A nanobody against Replication protein A

The target is Replication protein A from Bacilli: MNDIREANIEDTKPNQPNHTDHLQKQSDEEALKHLELQEMPEDTKRYMNNFSAKEIQIIKSVILKAKRSFNDLYGEVYMLEDMDDELFTVLKRFKGIMVKKQEKLENMQGYLMRSILSELEEMRSTNMRRKNFENSPLNVFKS

The starting nanobody, numbered sequentially like the target, is: QVQLVESGGGLVQPGRSLRLSCAASGYRVEDLFNAWYRQAPGKQRELVASISLRGNTNYADSVKGRFTISRDNGKNTVYLQMNSLKPEDTAVYYCNVLGSDYWGQGTQVTVSS

All structures, and all judgments of whether a mutation strengthens, weakens or preserves binding, are computed rather than measured.

The first round makes L53->H in the binder's CDR2. In this variant, binding is predicted to be far weaker than in the parent, the best design so far. Leucine rests against target L117 and S118 while its backbone hydrogen-bonds to target E121. With histidine, the nanobody cannot be placed reliably on the target. A polar ring is probably a poor substitute for an aliphatic side chain beside another leucine.

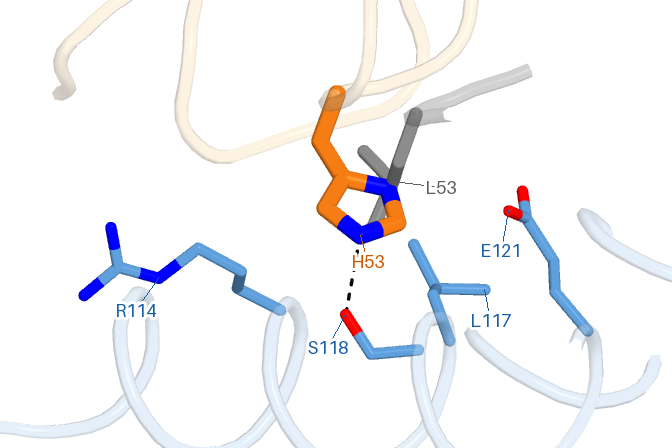
L53->H, with the old side chain in gray, the new one in orange and target R114, L117, S118 and E121 in blue. Throughout, dashed lines are the polar contacts of just the one model drawn; the discussion ignores those that don't recur across predictions.

After G99->R in the binder's CDR3, the predicted affinity is much lower. Glycine only grazes target R68, S69 and D72, and the arginine variant has no well-defined binding position. Arginine could in principle pair with D72, but its bulk and the like charge of R68 may outweigh that attraction.

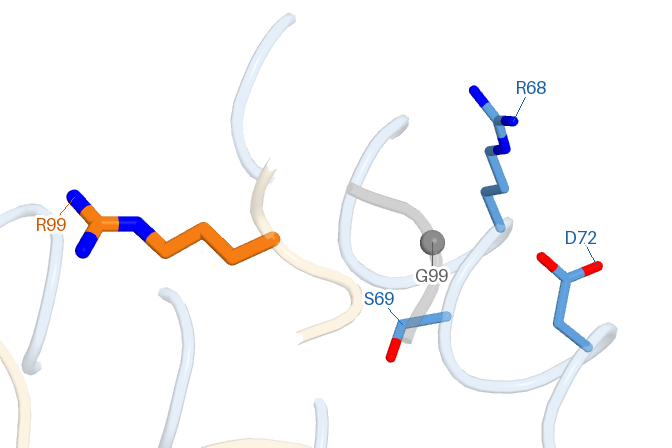
G99->R, with the variant laid onto the parent's pose beside target R68, S69 and D72.

The computed verdict on N56->D in CDR2 is greatly improved binding, and this variant becomes the parent. Asparagine hydrogen-bonds to target Y74 and E121. Aspartate keeps only the bond to Y74 and brings a negative charge close to E121. A carboxylate may accept a stronger hydrogen bond from the tyrosine hydroxyl, but the contacts alone do not explain so large a gain.

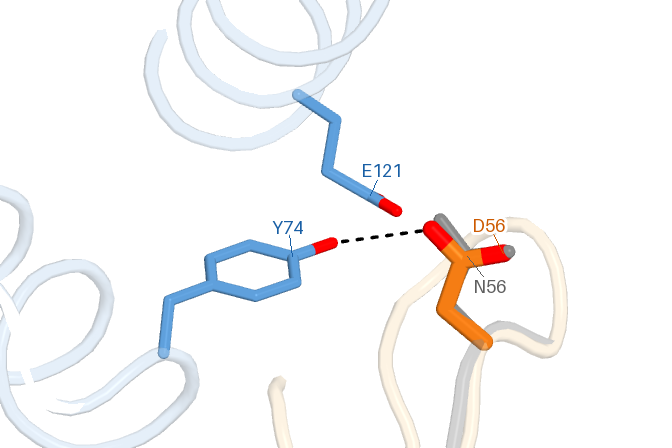
N56->D beside target Y74 and E121.

For I51->H, also in CDR2, the predicted effect on binding is strongly unfavorable. Both side chains merely brush target L73, so direct contacts offer no explanation. This isoleucine usually points into a nanobody's own core, where histidine might disturb the support for the loop.

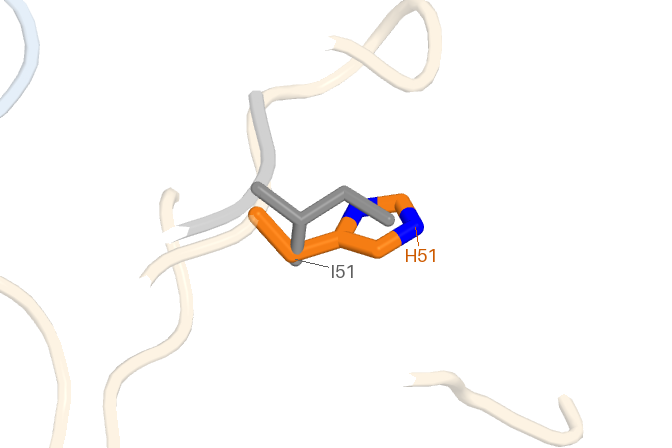
I51->H, with no target residue close enough to be drawn.

The complex with the binder bearing L98->F in CDR3 is expected to be much looser than with the parent. Leucine lies against target D72 and L73, and its backbone hydrogen-bonds to target S69. No dependable arrangement emerges with phenylalanine. Since both residues are hydrophobic, the site appears to discriminate by size and shape.

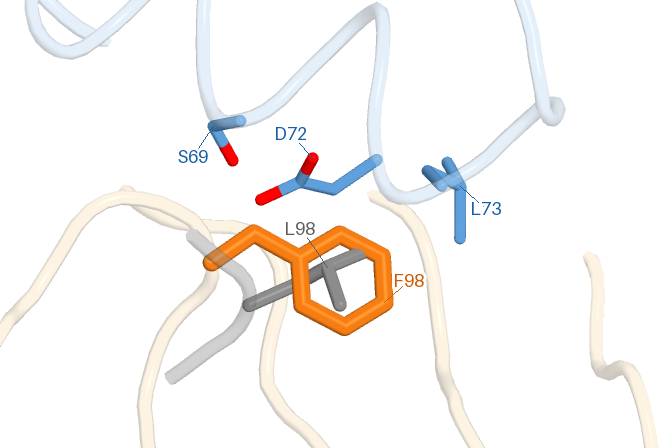
L98->F beside target S69, D72 and L73.

In the G99->A variant, modelled binding is weaker than in the parent. Alanine makes fuller contact than glycine, touching target K65, R68 and S69, but the backbone hydrogen bond from binder L98 to target S69 disappears. Even a methyl group may shift the loop enough to cost more than its new contacts return.

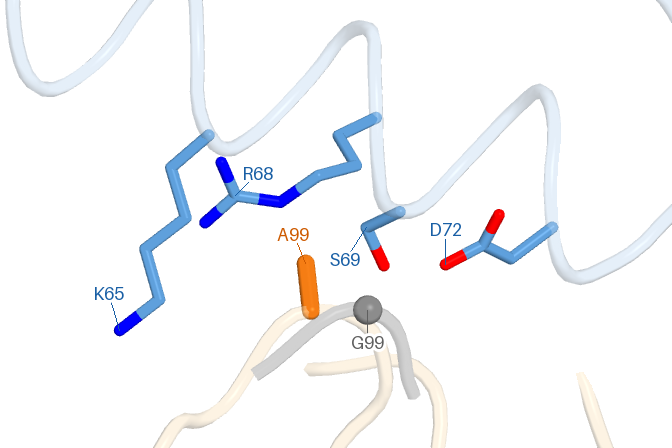
G99->A beside target K65, R68, S69 and D72.

After L98->P, the computed affinity is far lower. Proline retains a backbone hydrogen bond to target S69 but gives up leucine's packing against target D72 and L73. Farther away, the hydrogen bonds from the binder's L53 backbone to target E121 and from binder D56 to target Y74 are lost. Binder R28 also leaves the vicinity of the like-charged target R114. Such scattered changes suggest that the whole nanobody sits differently.

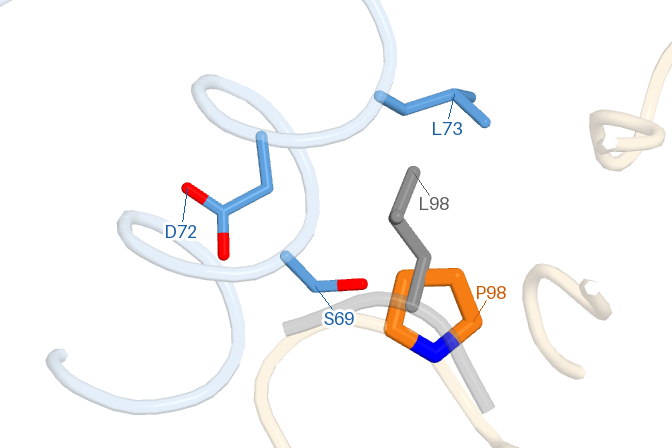
L98->P beside target S69, D72 and L73.

The predicted verdict on G99->S is reduced binding. Where glycine makes only glancing contact, serine presses against target S69 and hydrogen-bonds to its backbone. These additions do not account for the loss. One possibility is that the loop prefers a backbone conformation that glycine adopts more easily than other residues.

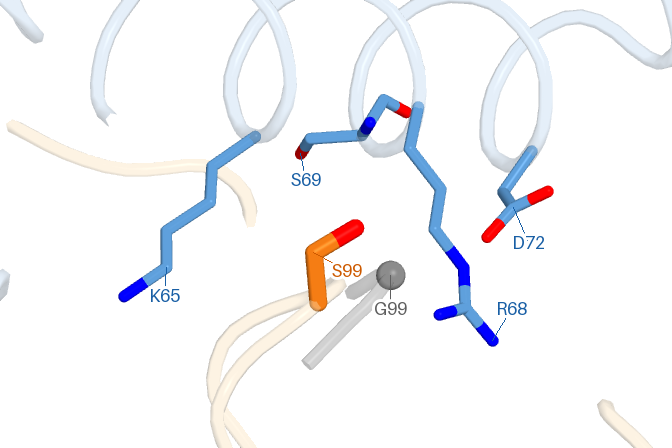
G99->S beside target K65, R68, S69 and D72.

For L32->Y in CDR1, the computed binding verdict is favorable, and the mutation joins D56 in the parent. Leucine contacts target M113, whereas tyrosine covers both M113 and G110. Further packing appears between binder D31 and target G110, binder F33 and target Y74, and binder S50 and target L73. A glycine leaves a shallow hollow on a helix, and the flat ring plausibly fills it and helps the other contacts close up.

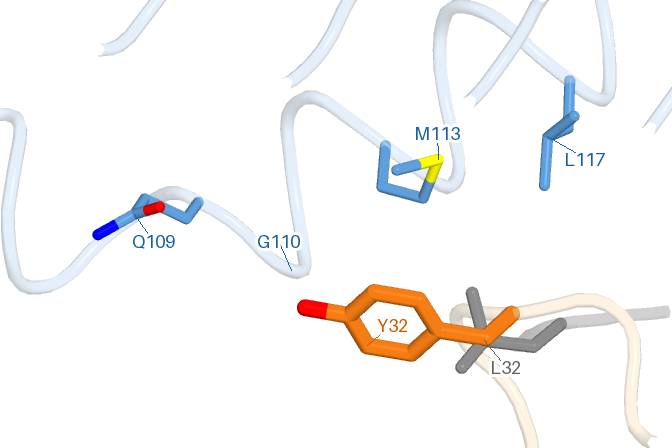
L32->Y beside target Q109, G110, M113 and L117.

With S50->W in CDR2, the complex is predicted to be far looser than with the new parent. The small serine fits against target L73, while the tryptophan variant finds no convincing placement. Although a large aromatic group might seem a natural partner for leucine, there is probably too little room for one here.

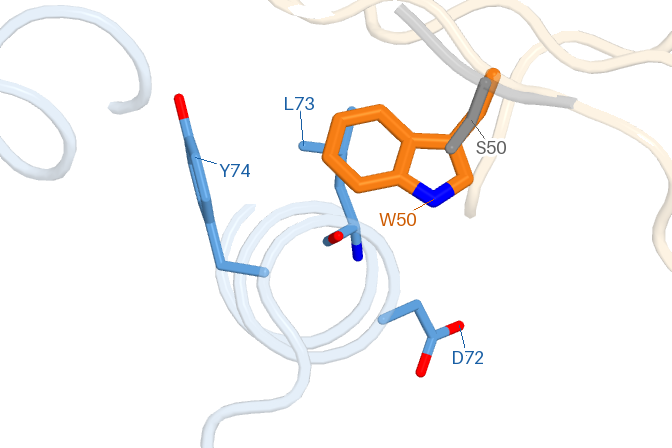
S50->W, with the variant laid onto the parent's pose beside target D72, L73 and Y74.

The next round makes D56->N, restoring the starting residue. In this variant, binding is expected to be weaker than in the parent. Asparagine still hydrogen-bonds to target Y74 but lacks the packing that aspartate now has against it. The like-charge pairing with target E121 is relieved, yet E121 loses its hydrogen bond to the backbone of binder L53 and its salt bridge to binder R54. Aspartate is thus preferred in two backgrounds, perhaps because it helps position CDR2.

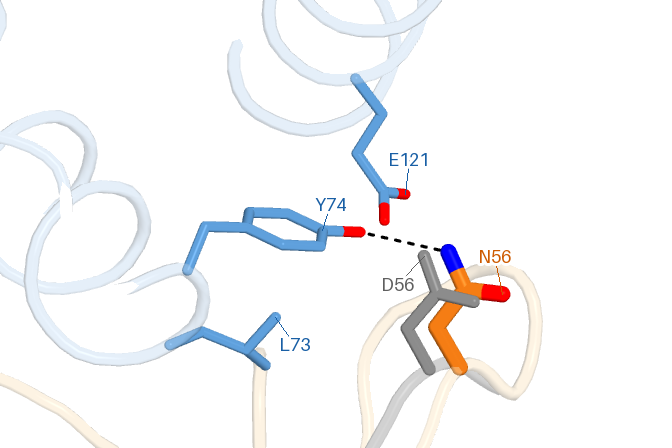
D56->N beside target L73, Y74 and E121.

After L98->D, the modelled affinity is much lower. In the parent, leucine nestles against target S69, D72 and L73, but with aspartate the binding geometry becomes uncertain. The mutation removes nonpolar surface and would put a carboxylate near the acidic D72, both plausible penalties.

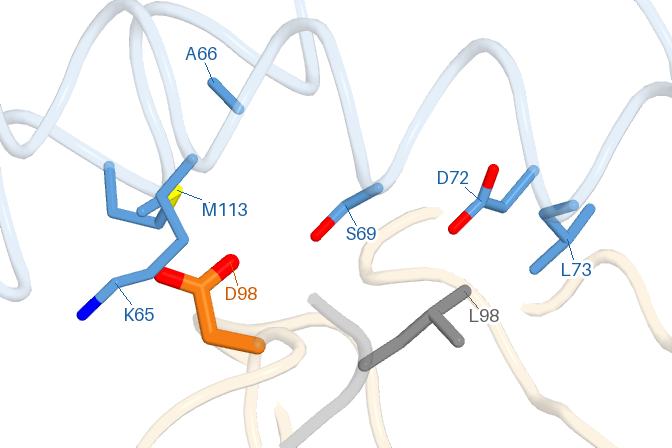
L98->D, with the variant laid onto the parent's pose near target residues including S69, D72 and L73.

The computed verdict on S100->T in CDR3 is improved binding, and the mutation is carried forward with Y32 and D56. Serine has no lasting contact with the target, whereas threonine reaches target K65. Its extra methyl group may lie along the hydrocarbon portion of the lysine, which offers useful surface despite its charged tip.

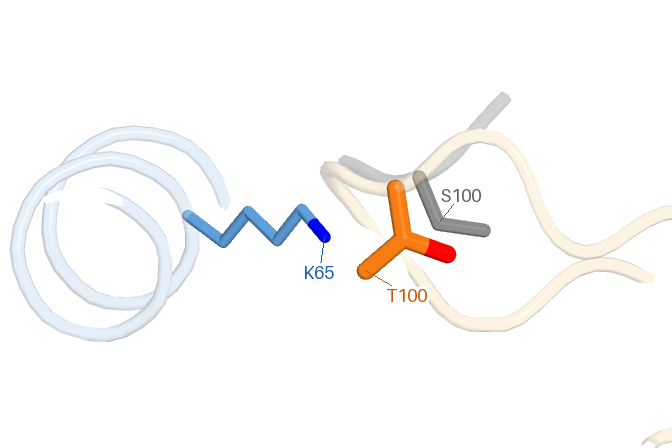
S100->T beside target K65.

For Y32->F, the predicted effect on binding is unfavorable. Phenylalanine keeps the contact with target M113 but not that with target G110. Binder D31 also comes away from G110, and the backbone of binder L53 loses its hydrogen bond to target E121. The side chains differ only by a hydroxyl, so that group seems to help seat the ring, although no hydrogen bond from it to the target is evident.

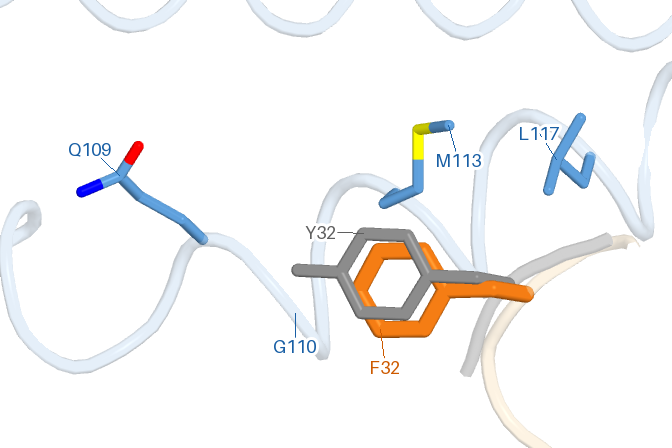
Y32->F beside target Q109, G110, M113 and L117.

The binder bearing D31->E in CDR1 is expected to form a looser complex than the parent does. Both acids lie against target G110 and R114, but the glutamate variant lacks the hydrogen bond between this residue's backbone and that of R114. With charge conserved, the likely cause is the extra methylene, which may nudge the backbones out of alignment.

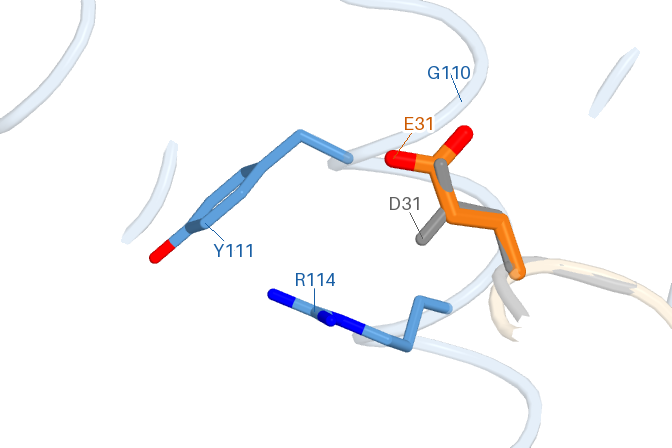
D31->E beside target G110, Y111 and R114.

In the G99->Q variant, predicted binding is weaker than in the parent. Glutamine settles against target K65 and S69, which glycine only skims, but binder L98 loses its packing with target D72 and L73. Binder N58 also trades its hydrogen bond to the backbone of L73 for simple contact. As with alanine, new contacts here seem to come at the expense of the neighboring leucine.

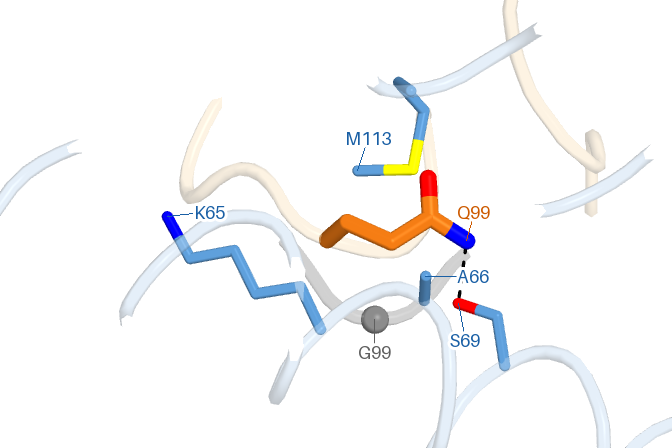
G99->Q, with the parent laid onto the variant's pose beside target K65, A66, S69 and M113.

After G99->E, the computed affinity is far lower. Glycine sits lightly by target K65, R68 and S69, and the glutamate variant yields no trustworthy complex despite the two basic residues nearby. Arginine also fares very poorly here, which suggests that neither charge can compensate for a side chain the loop does not accommodate.

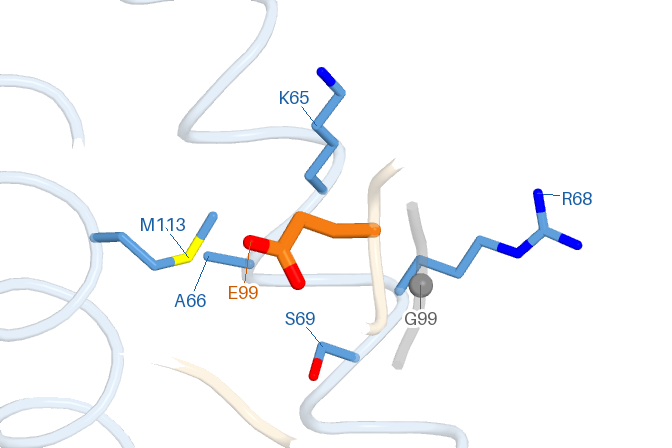
G99->E, with the variant laid onto the parent's pose near target residues including K65, R68 and S69.

The best design overall carries L32->Y/N56->D/S100->T. It is predicted to bind far better than the starting nanobody, and its interface is modelled with confidence. Its sequence is: QVQLVESGGGLVQPGRSLRLSCAASGYRVEDYFNAWYRQAPGKQRELVASISLRGDTNYADSVKGRFTISRDNGKNTVYLQMNSLKPEDTAVYYCNVLGTDYWGQGTQVTVSS

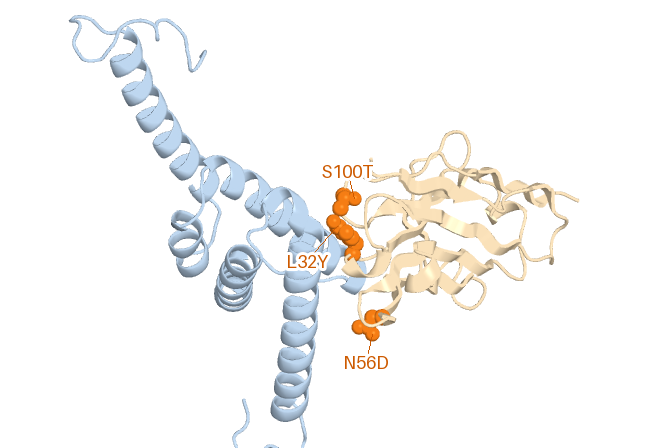
The whole final complex, with the target in pale blue, the binder in pale orange and the side chains of L32->Y/N56->D/S100->T as orange spheres.

Against this helical surface, the predictions favor a closely fitted binder that uses all three loops. In CDR1, they favor tyrosine at position 32, over target G110 and M113, and the shorter acid at position 31, beside target R114. Binder F33, never varied, spans a central patch that includes target F70, L73, Y74 and L117.

In CDR2, they favor aliphatic residues at positions 51 and 53, a small one at 50, and aspartate at 56 to meet target Y74. The modelled polar network centers on target E121, which engages binder S52, R54 and the L53 backbone, while R54 also reaches target E122 and S125. In CDR3, the preferred residues are leucine at 98, against target S69, D72 and L73, glycine at 99, and threonine at 100, against target K65.

The predictions argue against histidine at binder position 51 or 53, tryptophan at 50, phenylalanine, proline or aspartate at 98, and every side chain tried at 99. They tend to reward added contact where it leaves the existing packing and backbone hydrogen bonds intact and spares the CDR3 glycine.